# Side-chain replacements in a minibinder against a bacterial EthD domain-containing protein

The target was a bacterial EthD domain-containing protein.

Target sequence: MGNTMGNTMRNTVRNTMGIKLFAFVRRAPGMSPADFHEYWRAEHAGHIAGTPELRRHVRRYELNHRLDEDYAREPHSAEMTSGDFDGVAVLWFDSVAAMDAFNAEPGFAEWRAQDAPKFRAPQVASVLTDDASVIVDTPRRDEGQAKLVCILRRNAALDLETFHSHWLQNHGGLFQDIPELRDPLWGYHQNHGIGGPDAGYDGVTEQWFEDLPRWIESLGVPAHRTTVEPDVAYLLDPTSLRFVMAGQPTVVIDG

Starting binder sequence: RRFPLRFGEVYTLEEVLDEFAENGPSFEFLRLVNLDDFTEEERELIREANRRYVERDREEEER

Structure prediction before any mutation:
């Protein structure tokens, strides 16, 4: 008969999630944000979800869309060729082998080569990570209207072990211990990269807020300038910091 | 200390370097500049400005 101990042992995020691929994308040159987000959801992601041979490898697939409100707030940066990403795809696989099998499906590389130029620029910033380390958790995380998704590379002065330990313990600790840093957060996950020292990026920060104005306010609290920003300067390569302010994700595949 | 957002305003490389060296990397400042417009040589200058900021911050803490 069934083993109830076995069922409970399978009920953790680490046991069910495996690894995560984050892909930060920009819209194709000349494409409007609206057209990009519609194509990305309906055509690109829809094709993957609608193709059983592809879908079977993917435990979960989310699209994080840059908020219309964020585009409206920063029209100057959009006109300056926007180095900003327009969205972040997140795919969960059981293993690297599952991801490799996904990428190796017959015809997929050819389809991707034809499809990608229709909606995105060729350069994609990506990183492969383990399960999220949860720094701040609240019951309202998924009710938030604004989510920071930030890809990052360690400061070259740090080795990987020092980077991962400091990011988790010291940097994360600021947002656990200091009320004005903690209280605006509806969630905070650190996705630690699993590439070696030659990986292009070392992780992804996810932070959830009630809305975009509350995120902006959180950057203005005194502790952000006096603790977070100096720690960022120590921990990270400042030229690698890229982020998207997104809404709630589109769940394309829910495993 | 935060820079106000202004329509049409752009920063020179010198202004970017001064900001990193004095105040470090804030998200509000990072949104005002398009880091993709910098060459790798210019990015290395930004990293050097950041190193100066880190060293100054450490020295102030030790006082």

All structures and changes in binding described here were computed, and none was measured.

## p.Leu30Phe/p.Arg47Glu

The starting design served as the first reference, meaning the best design so far. In it, binder Leu30 in helix 2 rested against target Leu241. Binder Arg47 in helix 3 formed a salt bridge with target Asp237 and a hydrogen bond to Thr239, while lying near the target's Arg153.

The two replacements yielded a binder predicted to grip the target far less firmly than the reference. No reliable pose was obtained. Glutamate would probably repel target Asp237, although the larger side chain at binder position 30 may also have contributed.

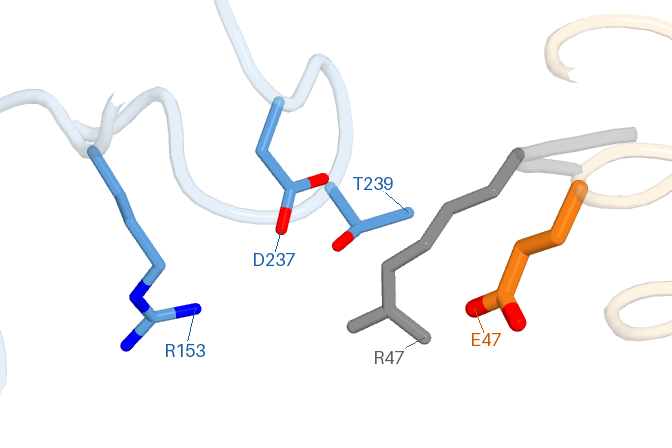
The p.Arg47Glu replacement, with the old side chain in gray, the new one in orange, and target Arg153, Asp237 and Thr239 in blue. Throughout, dashed lines are the polar contacts of just the one model drawn; the text follows the consensus of the predictions, so the two can differ.

## p.Phe27Leu/p.Ile46Tyr

Binder Phe27 in helix 2 sat against a hydrophobic patch formed by target Leu148, Trp215, Leu219 and Phe243, and binder Ile46 in helix 3 touched target Thr239.

The computed verdict on this pair was a large loss, and the variant could not be placed with confidence. Leucine may have covered the patch less fully than an aromatic ring, or tyrosine may have crowded target Thr239; the two effects were not separated.

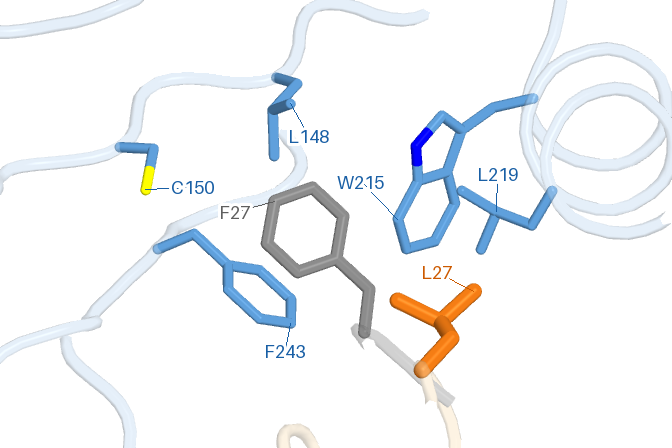
The p.Phe27Leu replacement laid onto the reference pose, with target Leu148, Trp215, Leu219 and Phe243.

## p.Asn50Tyr

Binder Asn50 in helix 3 hydrogen-bonded to the backbone of target Ala233 and lay against that residue and Pro238.

Introduced into the binder, p.Asn50Tyr improved the predicted affinity, and the variant became the reference. In a shifted pose, the tyrosine hydrogen-bonded to the backbone of target Glu229 and covered Val232, Ala233 and Pro238. Binder Tyr53 gained hydrogen bonds to target Arg225 and Glu229, while binder Pro25 left target Val232 and Ala233. The ring probably suited this nonpolar surface better than a small amide did, while still offering a hydrogen bond.

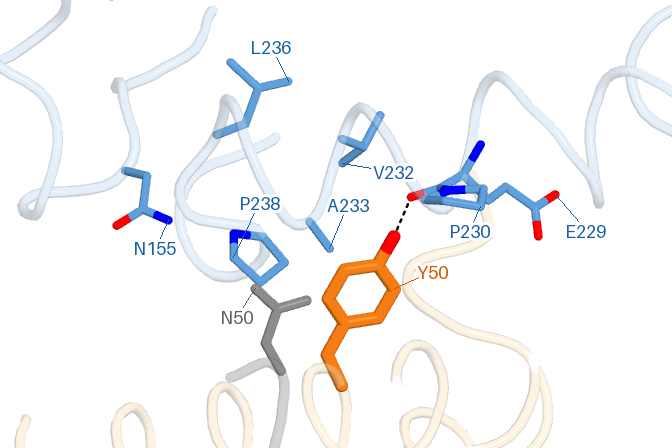
The p.Asn50Tyr replacement with target Glu229, Val232, Ala233 and Pro238.

## p.Phe27Asp

This replacement put a short, acidic side chain in place of the binder ring that contacted target Leu148, Trp215, Leu219 and Phe243.

The resulting binder was expected to hold the target much less firmly than the reference. Its position on the target was uncertain. The likely cause was the loss of hydrophobic packing, compounded by the cost of stripping water from a carboxylate among nonpolar residues.

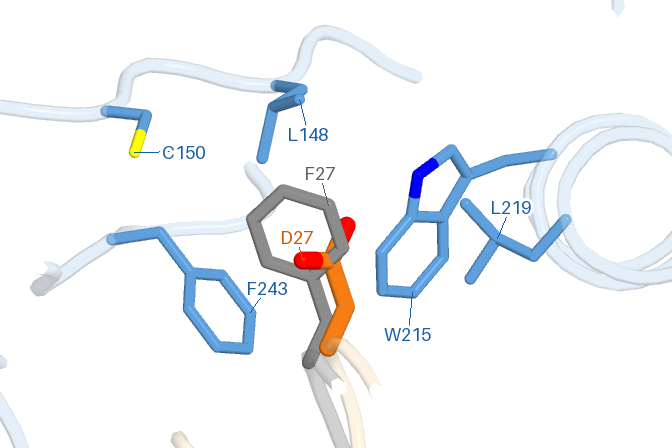
The p.Phe27Asp replacement laid onto the reference pose, with target Leu148, Trp215, Leu219 and Phe243.

## p.Leu35Met/p.Arg43Lys

Binder Leu35, in a loop, and Arg43, in helix 3, both leaned on target Thr239.

The predicted verdict was a gain, and both replacements were carried into the new reference. Each new side chain kept the Thr239 contact, and Met35 also reached target Arg242. Binder Lys43 and Arg47 lay near the like charge of target Arg153. Flexible methionine may have fitted the surface better than branched leucine, but neither replacement was tested alone, so the gain belonged to the pair.

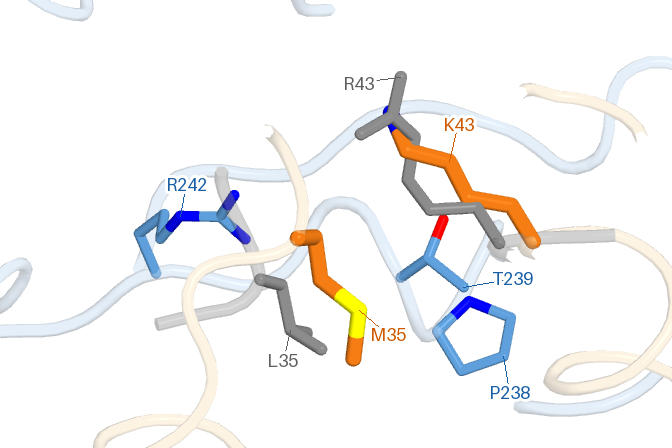
The p.Leu35Met/p.Arg43Lys replacements with target Pro238, Thr239 and Arg242.

## p.Phe7Asn

Binder Phe7, a loop residue, only grazed target Pro75, Ser77 and Met80.

With p.Phe7Asn, the modelled affinity improved, and this variant became the reference. Asparagine made only marginal contact with target His76, so its own contacts did not explain the result. The neighboring binder Arg6, however, gained a hydrogen bond to the backbone of target Ser82 and contact with Gly83. Removing the bulky ring may have let the loop settle differently.

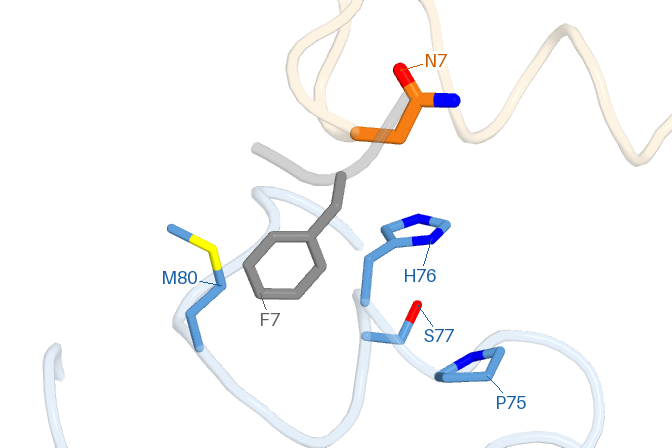
The p.Phe7Asn replacement with target Pro75, His76, Ser77 and Met80.

## p.Arg31Tyr

Binder Arg31 in helix 2 formed salt bridges with target Asp70 and Glu74 and touched Asp84 and Phe243, with the target's Arg66 and Arg73 nearby.

The replacement yielded a binder predicted to grip less firmly, and it was not kept. Tyrosine hydrogen-bonded to target Asp70 and lay against Trp215, Phe243 and Met245. The pose moved: binder Arg6 left target Ser82 and Gly83 for Asp70 and Glu74, and binder Phe27 lost target Leu148. The new interactions apparently fell short of replacing the original salt bridges.

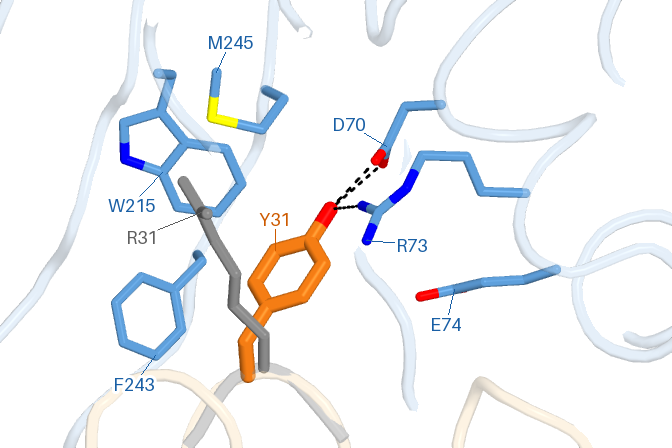
The p.Arg31Tyr replacement, with the reference binder laid onto the new pose beside target Asp70, Glu74, Trp215, Phe243 and Met245.

## p.Tyr53Val

Binder Tyr53 in helix 3 lay against target Arg225 and Glu229 and hydrogen-bonded to both.

The computed verdict on p.Tyr53Val was neutral, and the reference was retained. Valine made no persistent target contact, and binder Tyr50 lost target Val232, but binder Pro25 and Val54 picked up target Leu241 and Ala233, respectively. Either the tyrosine's hydrogen bonds added little, as is common where water competes, or the new packing compensated.

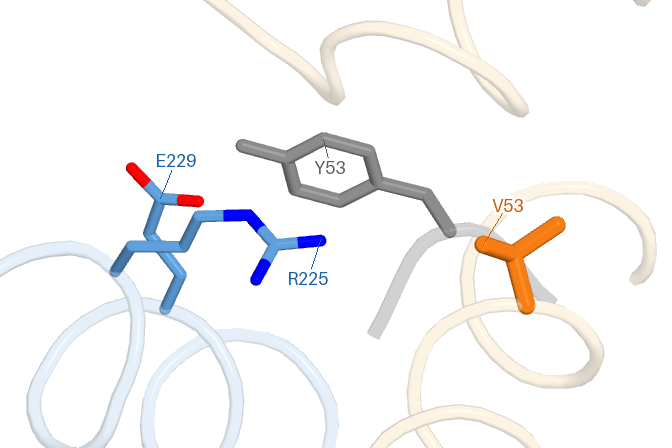
The p.Tyr53Val replacement with target Arg225 and Glu229.

## p.Arg47Ser

In the reference, binder Arg47 ran alongside target Asp237 and Pro238, pairing with the aspartate and hydrogen-bonding to target Thr239.

Introducing p.Arg47Ser severely compromised the predicted affinity. Serine scarcely reached any of the three residues. Although polar, it was probably too short to take over the hydrogen bond, and it offered no charge to the aspartate.

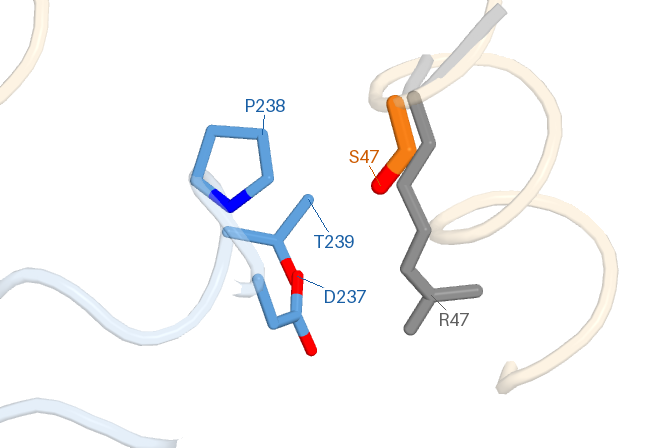
The p.Arg47Ser replacement with target Asp237, Pro238 and Thr239.

## p.Phe27Pro/p.Met35Ser

Binder Phe27 covered target Leu148, Trp215, Leu219 and Phe243, while binder Met35 touched target Thr239.

Together, the replacements gave a binder expected to grip far less firmly than the reference, and no dependable pose emerged. Proline removed the aromatic ring and, lacking a backbone amide hydrogen, may have disturbed helix 2. The shorter side chain at position 35 could have added to the loss.

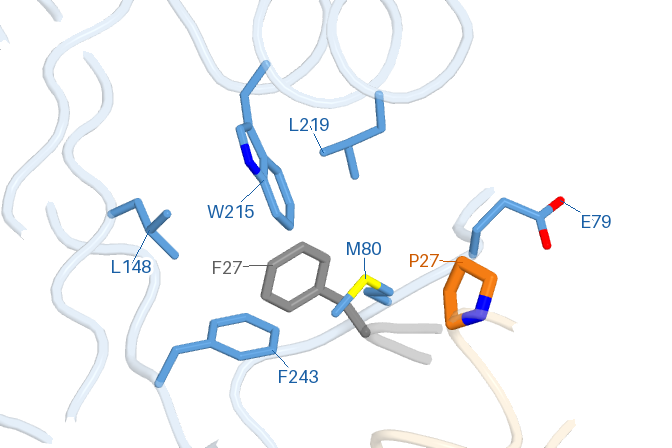
The p.Phe27Pro replacement with target Glu79, Met80, Leu148, Trp215, Leu219 and Phe243.

## p.Arg6His

Binder Arg6, in a loop, contacted target Ser82 and Gly83, hydrogen-bonded to the Ser82 backbone and sat near the like charge of target Arg242.

The predicted verdict was neutral, leaving the reference unchanged. Histidine retained only the contact with target Gly83. The hydrogen bond may have been worth little, or its loss may have been offset by reduced charge repulsion.

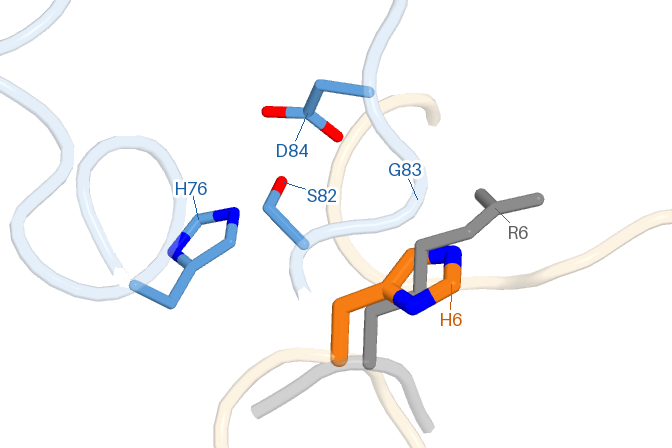
The p.Arg6His replacement with target His76, Ser82, Gly83 and Asp84.

## p.Arg31Met

Here a long but uncharged side chain replaced the binder arginine that bridged target Asp70 and Glu74.

With p.Arg31Met, the computed affinity fell far below that of the reference. Methionine merely brushed target Leu219, and the binder shifted. Its Phe27 lost target Leu148 and gained His224 and Glu229, while its Arg6 lost its hydrogen bond to target Ser82 and its contact with Gly83. Length alone seemed insufficient without a group able to engage the acidic residues.

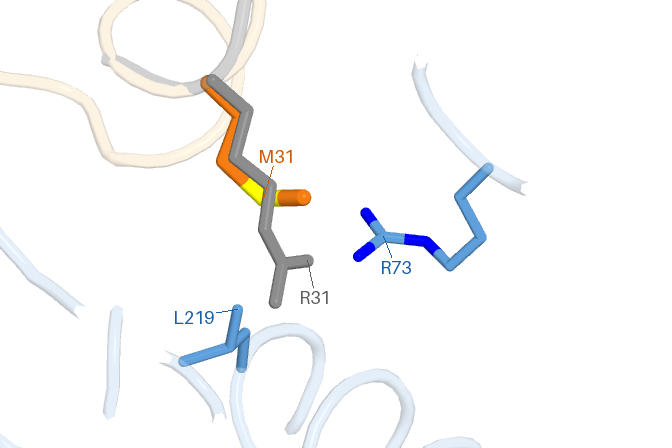
The p.Arg31Met replacement, with the reference binder laid onto the new pose beside target Arg73 and Leu219.

## p.Arg31Lys

This replacement exchanged the guanidinium group of binder Arg31, the partner of target Asp70 and Glu74, for an amino group.

It yielded a binder predicted to grip about as firmly as the reference, which was retained. Lysine formed salt bridges with target Asp70 and Asp84 and stayed against Glu74 and Phe243. Set beside the tyrosine and methionine variants, this suggested that positive charge mattered more than the exact shape of the side chain.

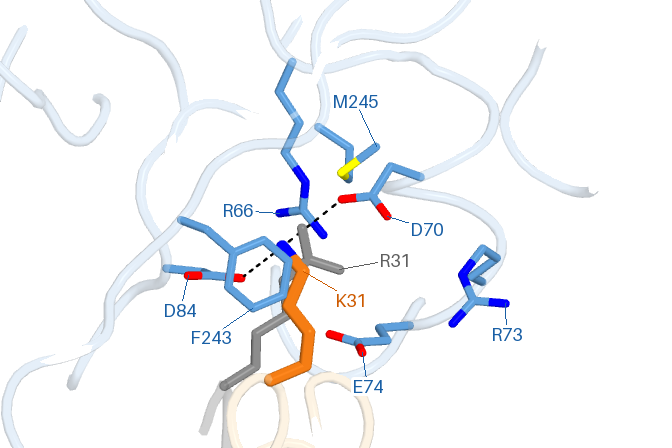
The p.Arg31Lys replacement with target Asp70, Glu74, Asp84 and Phe243.

## p.Arg31Leu/p.Asp57Tyr

Both original binder residues made salt bridges: Arg31 with target Asp70 and Glu74, and Asp57, in helix 3, with target Arg225.

The modelled verdict was a large loss. In an altered pose, Leu31 met target Trp215 and Phe243, while Tyr57 touched target Pro230 and hydrogen-bonded to the Thr226 backbone. Binder Pro25 gained packing, but Arg6 and Phe27 lost contacts. Removing the charge at position 31 was a plausible cause, given the methionine result, though the share due to position 57 remained unknown.

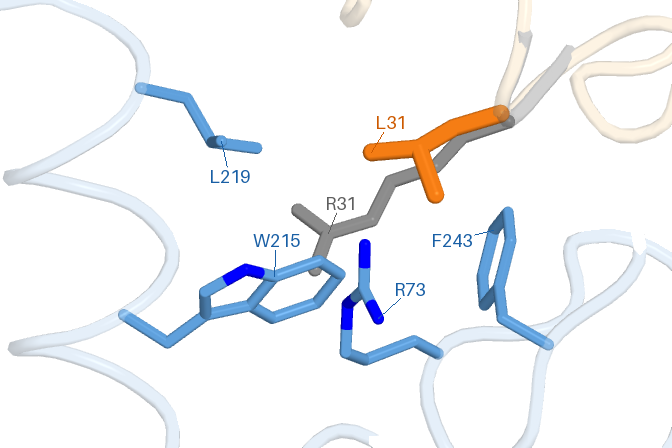
The p.Arg31Leu replacement, with the reference binder laid onto the new pose beside target Arg73, Trp215, Leu219 and Phe243.

## p.Arg47Met

Methionine replaced binder Arg47, which engaged target Asp237, Pro238 and Thr239.

Introduced into the reference, p.Arg47Met greatly reduced the expected affinity. Only the contact with target Pro238 survived. Because a long nonpolar residue and a short polar one both fared poorly, the charged end of arginine appeared to be the important part.

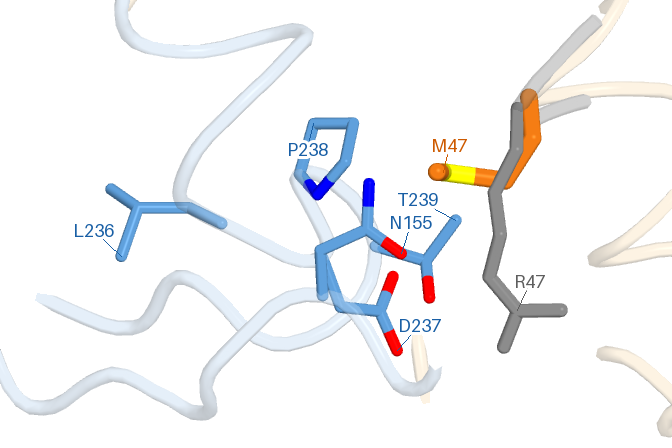
The p.Arg47Met replacement with target Asp237, Pro238 and Thr239.

## p.Arg6Tyr

An aromatic residue replaced binder Arg6, which lay against target Ser82 and Gly83 and bonded to the Ser82 backbone.

The variant was predicted to hold the target about as firmly as the reference and was not adopted. Tyrosine touched target Gly83, and binder Leu32 gained contact with target His76. As with histidine, neither the charge nor the hydrogen bond seemed necessary here.

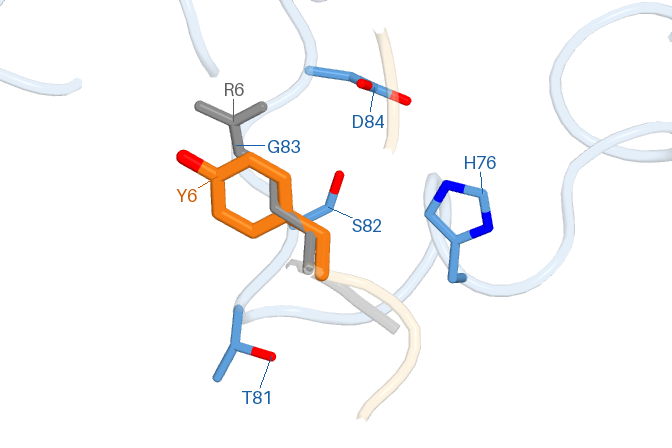
The p.Arg6Tyr replacement with target His76, Ser82 and Gly83.

## p.Arg47Lys/p.Tyr53Asp

Binder Arg47 paired with target Asp237 and hydrogen-bonded to Thr239, while binder Tyr53 hydrogen-bonded to target Arg225 and Glu229.

The computed verdict on the pair was a loss. Lysine preserved the salt bridge and packing but not the hydrogen bond, and Asp53 found no lasting partner. Binder Pro25 and Val54 gained the same contacts as with p.Tyr53Val. That earlier neutral result pointed toward lysine as the cause, although an aspartate near target Glu229 could have carried its own penalty.

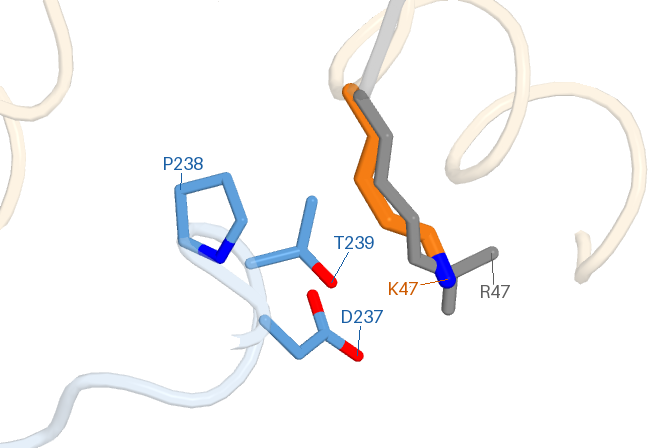
The p.Arg47Lys replacement with target Asp237, Pro238 and Thr239.

## p.Met35Ser

Binder Met35, the loop residue resting on target Thr239, was this time replaced alone.

Introducing p.Met35Ser compromised the predicted affinity, and the reference was retained. Serine made only glancing contact with target Thr239 and Arg242, probably because it lacked the reach and nonpolar surface of methionine or leucine.

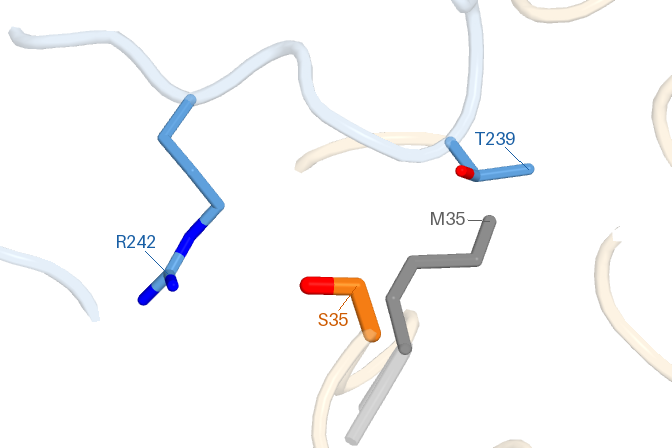
The p.Met35Ser replacement with target Thr239 and Arg242.

## p.Phe7Asn/p.Leu35Met/p.Arg43Lys/p.Asn50Tyr

The best design overall carried these four replacements. It was predicted to bind far better than the starting design, and its interface was modelled with confidence.

Final binder sequence: RRFPLRNGEVYTLEEVLDEFAENGPSFEFLRLVNMDDFTEEEKELIREAYRRYVERDREEEER

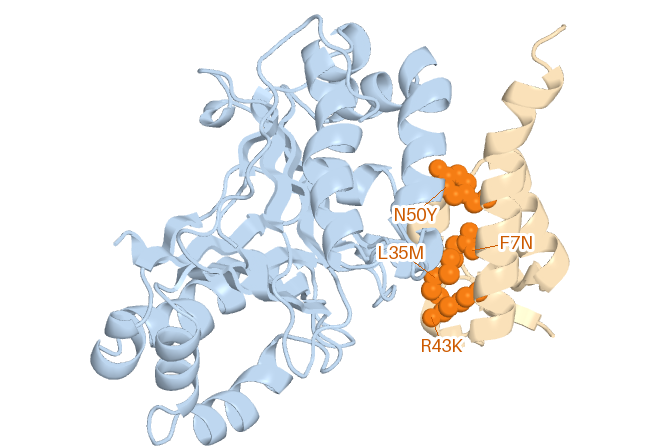
The whole final complex, with the target in pale blue, the binder in pale orange and the side chains that differ from the start as orange spheres.

The predictions favored three main anchors on the binder. Position 27 was best served by phenylalanine against target Leu148, Trp215, Leu219 and Phe243. Position 31 called for arginine or lysine, facing target Asp70, Glu74 and Asp84. Position 47 favored arginine, which engaged both target Asp237 and Thr239.

Around these anchors, the predictions favored tyrosine at binder position 50, over target Val232, Ala233 and Pro238, and methionine at position 35, which entered together with Lys43 beside target Thr239. Asparagine was preferred to phenylalanine at the peripheral position 7. Positions 6 and 53 tolerated replacements that removed their hydrogen bonds, so a modelled contact did not by itself mark a residue as essential.

The changes to avoid, according to the predictions, were removing the ring at binder position 27, removing the positive charge at position 31 or 47, and shortening position 35 to a small polar residue.